User: The target is a MerR family transcriptional regulator from Chloroflexota: METGLTIQQVAQQTGLSIDTLRYYERIKLLEPIGRAQNGHRRYTQHDLAWIDLLIRLRNTGMPRAQMVRFAQLRRQGSATLTERRLMLEQHQHSLERHMQELEQHMAELQQKIARIKEREEQRDAASHAAHDFGQSEAAVVASDLETT

The starting design is a 93-residue minibinder: MSPIEREAERIVRRMERLVRRMERLVRRIRRLPRGSRRRRRLRRRVRRLLARLDRLFLRMMQLTQPPAVVRRYEPRLIRLARERDEIDDQANQ

Folding the sequences together gives this model.
């Protein structure tokens, strides 16, 4: 009995292309995947959990060389647990620095938005003063339609 | 071009040349009788070239690749990995 997922099923579940999965095996991000008697790859649940972690590391910007090194250490088992933890902590620190940079950019953007809103209020106050000297009041209905 | 980009281009072009050579060898293998001495010789040659290609995949990963280098070369590497598997399958039929 051959258990596990086919490469097509893994591609569908992970969003990776079949060619990308083969490439990951070639560059040693994945260990050679076990094969059924017909020669087709069969992915275990352990393979899927590992692929999920690889995708997360890739999406958060870990360099390919570090991902390959992490995979090499993983294959050595519990003897490398400390080194693997340190690699993930280093990656975490890099992400924390990037988040701090984004927070600064967000604060700068928020200040710019607030300034523009202030200028809009000043513009609108001047317009209402000009409009009160002889303007119709038809705009009230239109403003209700724009508040969503 | 940066030194890393130059080295990456050199490696990938070498890989592409190996694939083209192996494709030609596999076409010759398929025309030869099963079990012939010449067919066995060519299959051994293809296996040696596949091993060389596999080492080049790993050498490419030893380069420190900034994101721009990954974007430029990873699609070619993914294609080469597919072609590598196709050659291996065809040579072992």

How does it sit?

Advisor: Its second and third helices lie against the target. Binder Phe57, Leu58 and Met61 cover target Ile27, while Phe57, Glu74, Leu77, Ile78 and Ala81 surround target Tyr23. Salt bridges link the binder to target Asp19, Arg26, Arg41 and Arg64. All structures and binding effects discussed here are computed, not measured.

User: Binder Phe57 packs against target Tyr23, Arg26 and Ile27, and Ala81 against Tyr23. What do Phe57 to Ile and Ala81 to Asp together do to affinity?

Advisor: They leave predicted affinity about unchanged, so the parent sequence stays. Asp81 gains a salt bridge to target Arg26, but Ile57 only grazes the target. The gain may offset the lost packing.

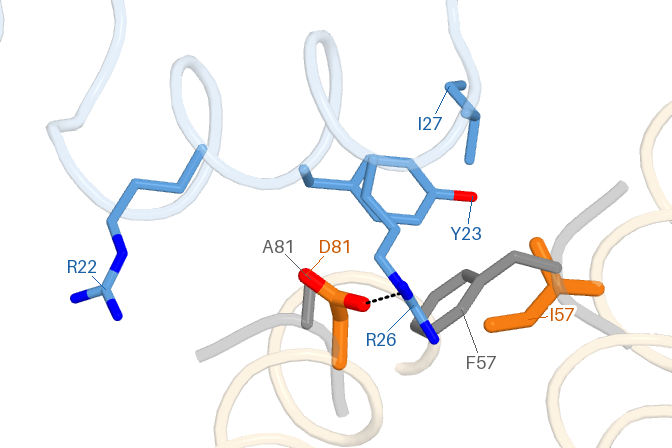
Phe57 to Ile and Ala81 to Asp near target Tyr23, Arg26 and Ile27, with old side chains gray, new ones orange and target residues blue. The close-ups each come from a single predicted structure, whose polar contacts are dashed; the text goes by what most predictions agree on, which may be fewer bonds.

User: Binder Arg82 forms a salt bridge with target Asp19. Does the Arg82 to Tyr mutant outperform the parent sequence?

Advisor: No, it is predicted to underperform badly, with no reliable binding arrangement. Neutral tyrosine cannot replace that charge pairing, which probably matters here.

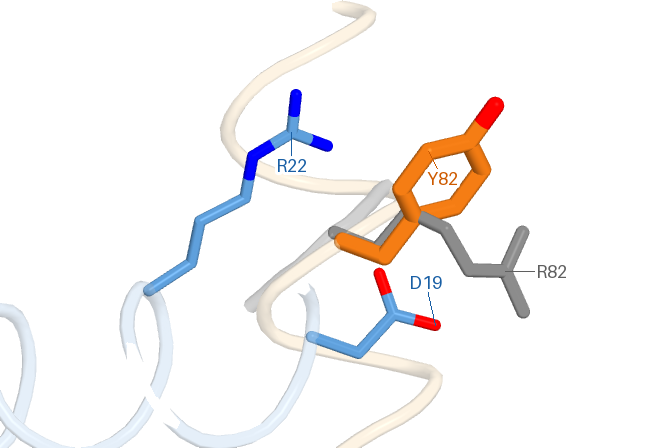
Arg82 to Tyr beside target Asp19 and Arg22.

User: Binder Ile78 touches target Asp19 and Tyr23, and Arg84 lies against the like-charged target Arg26. Do Ile78 to Trp and Arg84 to Glu make the association less stable?

Advisor: Yes, much less stable in the prediction, which cannot place the binder confidently. Tryptophan may be too bulky, but either substitution could be responsible.

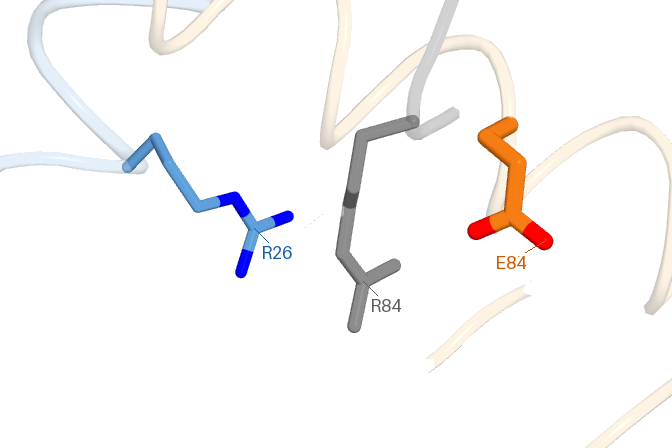
Arg84 to Glu near target Arg26, overlaid on the parent's pose.

User: Binder Leu58 rests on target Ile27 and Lys28. Is Leu58 to Asn enhancing, neutral or detrimental?

Advisor: Neutral, as modelled, so it is not kept. Asn58 makes no lasting target contact, suggesting that the leucine's packing contributes little.

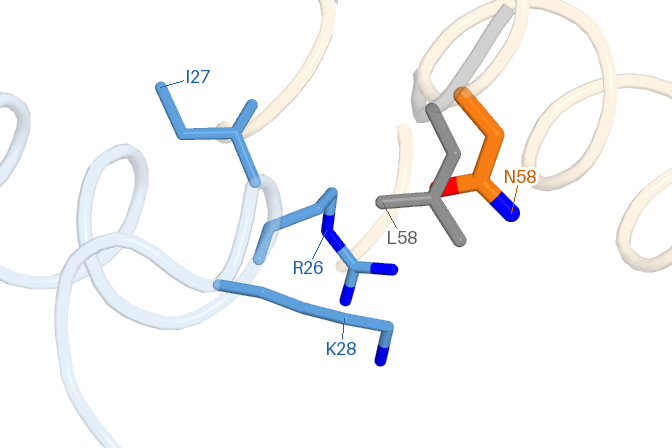
Leu58 to Asn near target Arg26, Ile27 and Lys28.

User: Binder Glu74 touches target Tyr23 and pairs with target Arg64. What does Glu74 to Ile do to affinity, along with Phe57 to Met in the Tyr23 and Ile27 patch?

Advisor: The pair sharply lowers predicted affinity, and no convincing complex emerges. Removing an aromatic ring and a salt bridge together may cost too much, though their effects cannot be separated.

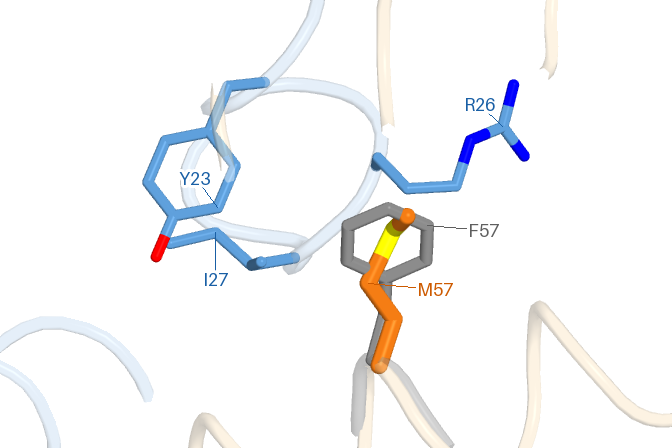
Phe57 to Met near target Tyr23, Arg26 and Ile27, overlaid on the parent's pose.

User: Binder Val70 touches only target Arg64. Does Val70 to Phe outperform the parent sequence?

Advisor: Yes, it is predicted to, and it becomes the parent sequence. Phe70 reaches both target Tyr23 and Arg64. Binder Thr64 gains hydrogen bonds to target Arg64, and binder Gln65 gains one to the backbone of target Ala65, while binder Glu74 loses its contacts. The larger ring probably fills a gap and settles the neighboring helix.

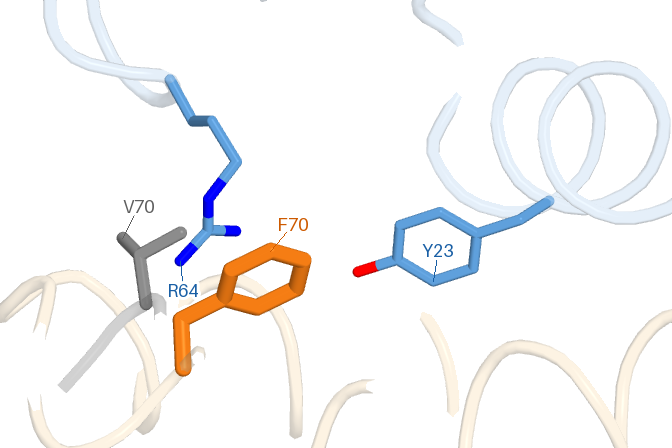
Val70 to Phe beside target Tyr23 and Arg64.

User: Binder Met61 packs against target Ile27 and Val68. Does Met61 to His destabilize the association?

Advisor: Yes, the modelled association is less stable. His61 keeps both contacts and adds a hydrogen bond to target Arg64, but a polar ring likely suits this greasy patch poorly.

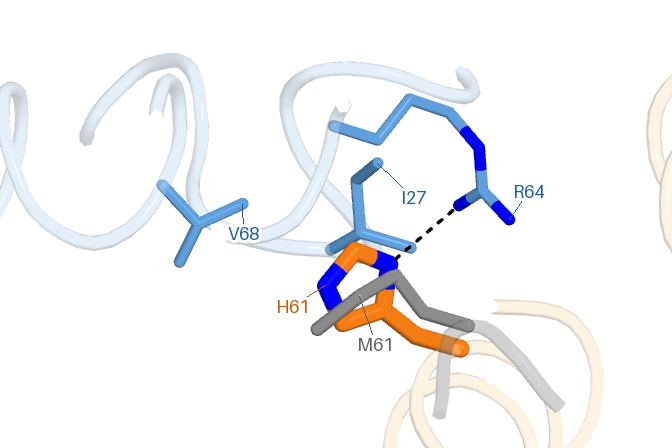
Met61 to His near target Ile27, Arg64 and Val68.

User: Binder Gln65 hydrogen-bonds to target Ala65, and Leu77 touches target Tyr23. How would you classify Gln65 to Val with Leu77 to Phe?

Advisor: Detrimental to predicted affinity. Phe77 still touches Tyr23, but Val65 loses hold of the target, binder Thr64 loses its hydrogen bonds, and Phe70 leaves Tyr23. Either substitution might have unsettled this network.

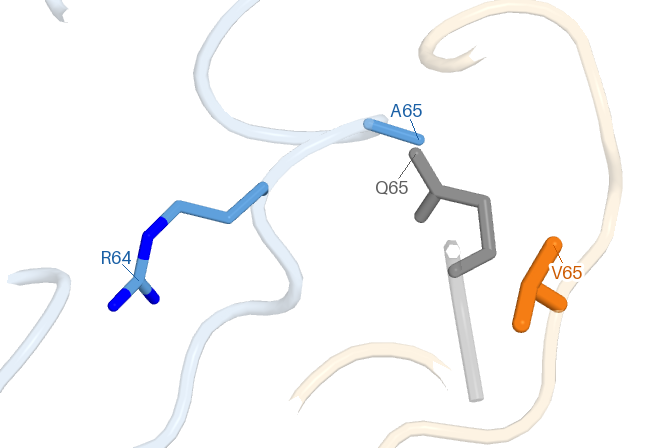
Gln65 to Val near target Arg64 and Ala65.

User: Binder Leu58 still meets target Ile27 and Lys28, and Arg84 faces target Arg26. Tell me what Leu58 to Met with Arg84 to Glu does to affinity.

Advisor: It greatly lowers predicted affinity. Met58 touches only Ile27, while binder Glu84 and Asp85 both form salt bridges with Arg26. These seemingly favorable contacts do not explain the drop.

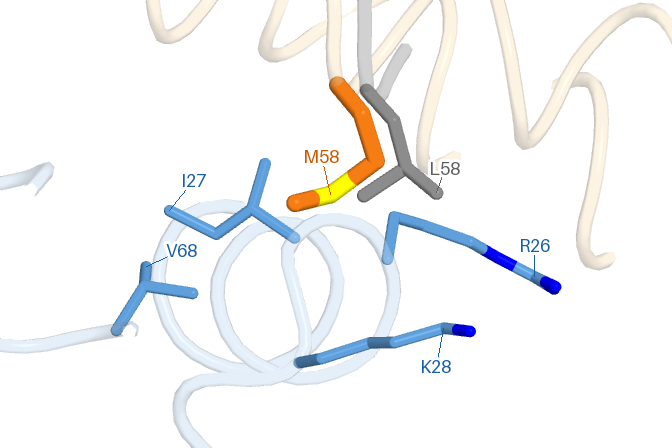
Leu58 to Met near target Arg26, Ile27, Lys28 and Val68.

User: Does Arg84 to Tyr alone, at that same contact with target Arg26, outperform the parent sequence?

Advisor: Yes, predicted binding improves, and Tyr84 is carried forward. It lies against Arg26, probably offering a flat aromatic surface without the charge repulsion.

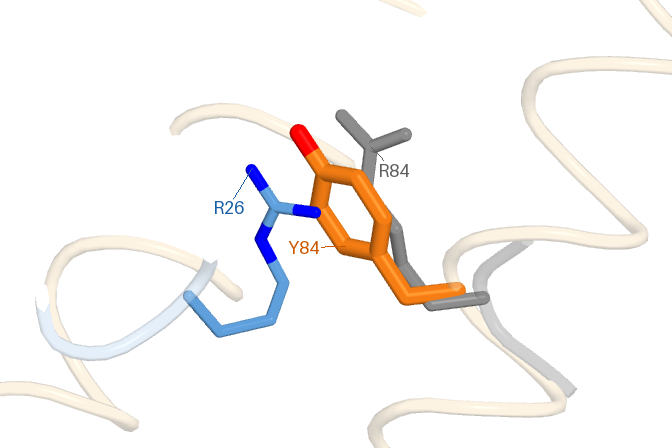
Arg84 to Tyr beside target Arg26.

User: Binder Met61 now touches target Ile27, Ala65 and Val68. Does Met61 to His make this association less stable?

Advisor: Yes, predicted stability falls again. His61 bonds to target Arg64 and loses Ala65, reinforcing the idea that one hydrogen bond does not repay the loss of a nonpolar side chain.

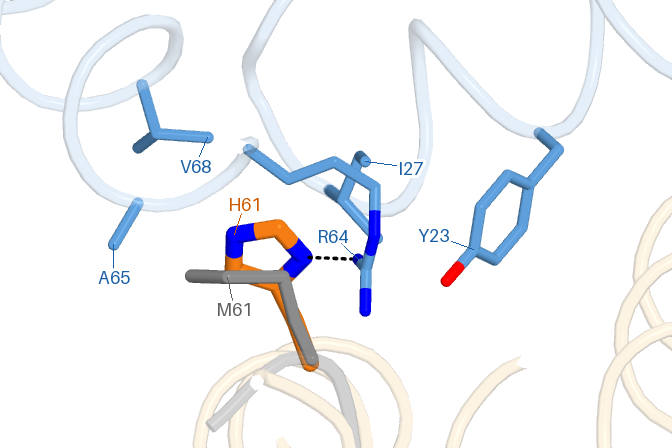
Met61 to His near target Ile27, Arg64, Ala65 and Val68.

User: Binder Leu77 leans on target Tyr23. Classify Leu77 to Ala.

Advisor: Neutral in the prediction, so Leu77 stays. Alanine still reaches Tyr23, so a large side chain seems unnecessary here.

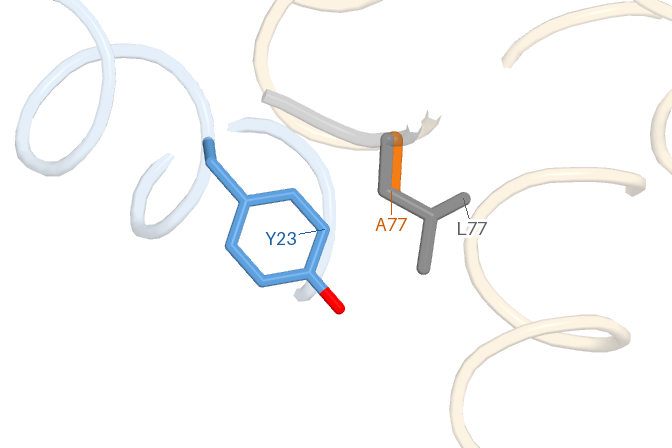
Leu77 to Ala beside target Tyr23.

User: Binder Phe57 covers target Tyr23 and Arg26, and binder Thr64 hydrogen-bonds to target Arg64. What do Phe57 to Asp and Thr64 to Trp do to affinity?

Advisor: They lower predicted affinity steeply, leaving the binder's placement uncertain. Charge in a packing site or bulk in a hydrogen-bonding site could each be the cause.

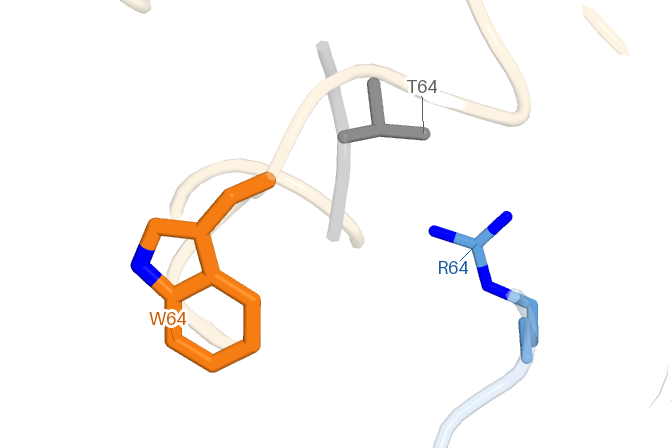
Thr64 to Trp near target Arg64, overlaid on the parent's pose.

User: Binder Tyr84 lies against target Arg26. Does Tyr84 to Lys outperform the parent sequence?

Advisor: No, it is predicted to do far worse, with no dependable docking. Lysine restores the positive charge and lacks the flat group that both tyrosine and arginine can lay against Arg26, which may explain the size of the loss.

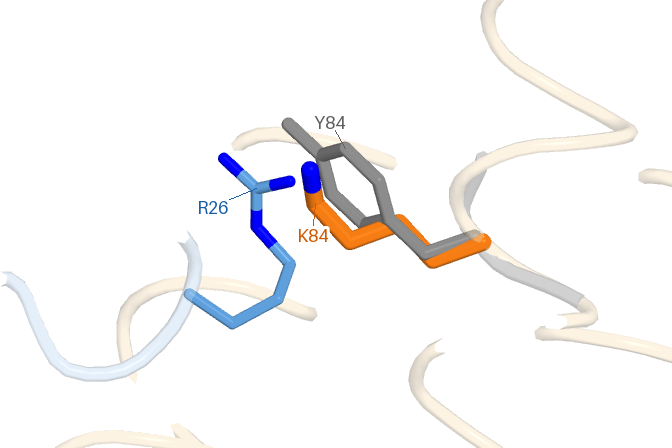
Tyr84 to Lys near target Arg26, overlaid on the parent's pose.

User: Binder Leu58 touches target Ile27 and Lys28, and Ile78 touches target Asp19 and Tyr23. Do Leu58 to Met and Ile78 to Leu make the association less stable?

Advisor: No, the computed association is more stable, and both enter the parent sequence. Met58 touches Ile27, Leu78 keeps both partners, and binder Arg82 gains packing with target Arg22. A subtly better fit is plausible, though neither substitution can be credited alone. Met58's presence here also casts suspicion on Glu84 for the earlier drop.

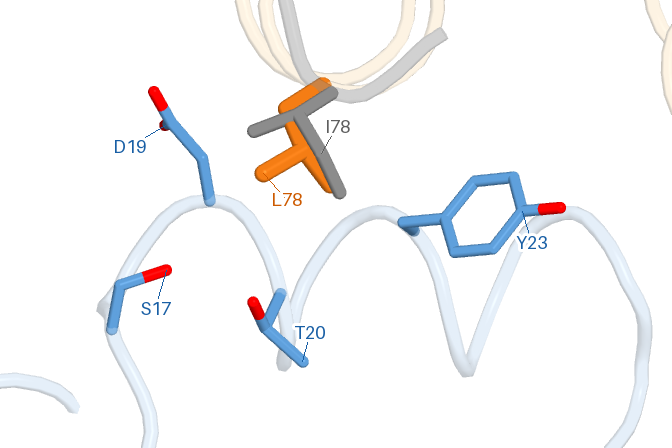
Ile78 to Leu near target Ser17, Asp19, Thr20 and Tyr23.

User: Binder Asp54 pairs with target Arg26, and Met61 covers target Ile27, Ala65 and Val68. Classify Asp54 to Asn with Met61 to Pro.

Advisor: Neutral for predicted affinity, so neither is kept. Asn54 hydrogen-bonds to Arg26, and Pro61 retains the nonpolar contacts while adding target Arg64. Both roles seem adequately filled, although proline usually strains a helix.

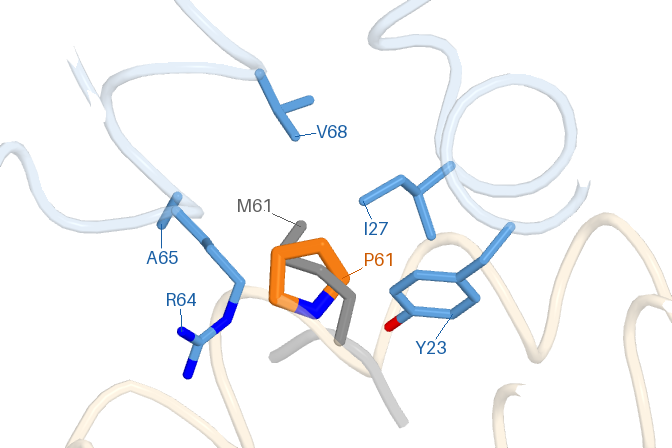
Met61 to Pro near target Ile27, Arg64, Ala65 and Val68.

User: Binder Met61 sits on that same patch, while Gln62 has no regular target contact. What do Met61 to Leu and Gln62 to Asp do to affinity?

Advisor: They leave predicted affinity about the same, and the parent sequence stands. Leu61 touches target Arg64 and Val68, and Asp62 stays clear of the target. Leucine probably preserves enough nonpolar packing.

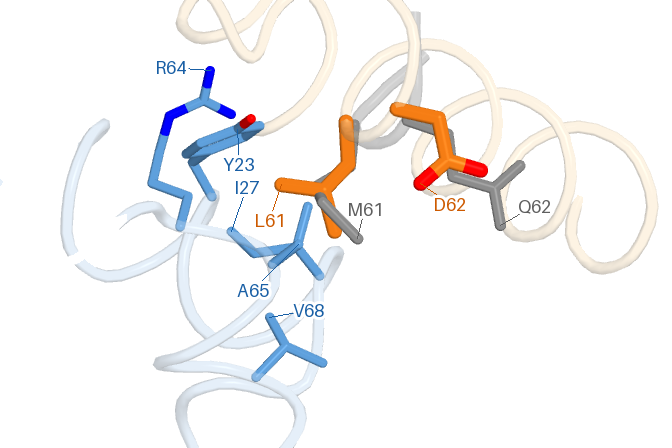
Met61 to Leu and Gln62 to Asp near target Ile27, Arg64, Ala65 and Val68.

User: Which design is best overall?

Advisor: The one carrying Leu58 to Met, Val70 to Phe, Ile78 to Leu and Arg84 to Tyr. It has a confidently modelled interface and is predicted to bind far better than the start: MSPIEREAERIVRRMERLVRRMERLVRRIRRLPRGSRRRRRLRRRVRRLLARLDRLFMRMMQLTQPPAVFRRYEPRLLRLAREYDEIDDQANQ

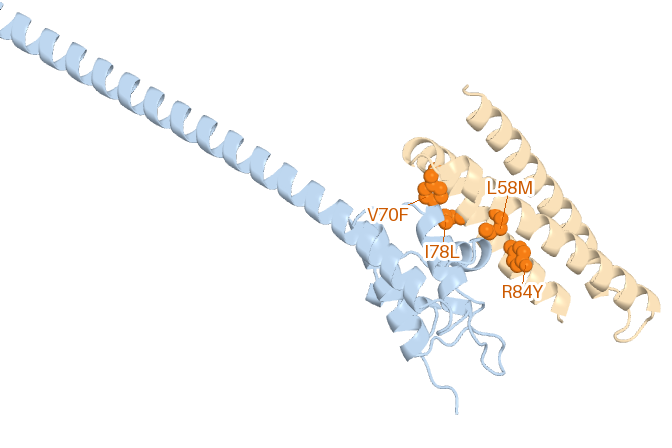
The final complex, with the target pale blue, the binder pale orange and side chains that differ from the start as orange spheres.

User: What does this target want from a binder?

Advisor: The predictions favor nonpolar packing around target Tyr23 and Ile27, bordered by polar contacts. The clearest gains come from binder aromatics: Phe70 against target Tyr23 and Arg64, and Tyr84 against target Arg26. Binder position 61 prefers a nonpolar side chain, and Arg82 appears important opposite target Asp19.

The best design also packs with Phe57, Met58 and Leu78, hydrogen-bonds through Thr64 and Gln65, and sets Asp54, Asp85 and Asp89 against target arginines, though none of these is tested alone. Binder positions 58 and 77 tolerate smaller residues.

The predictions argue against His61, Tyr82 and Lys84 in the binder, and less directly against Glu84, Asp57 and tryptophan at 64 or 78. An added salt bridge or hydrogen bond does not by itself ensure better predicted binding.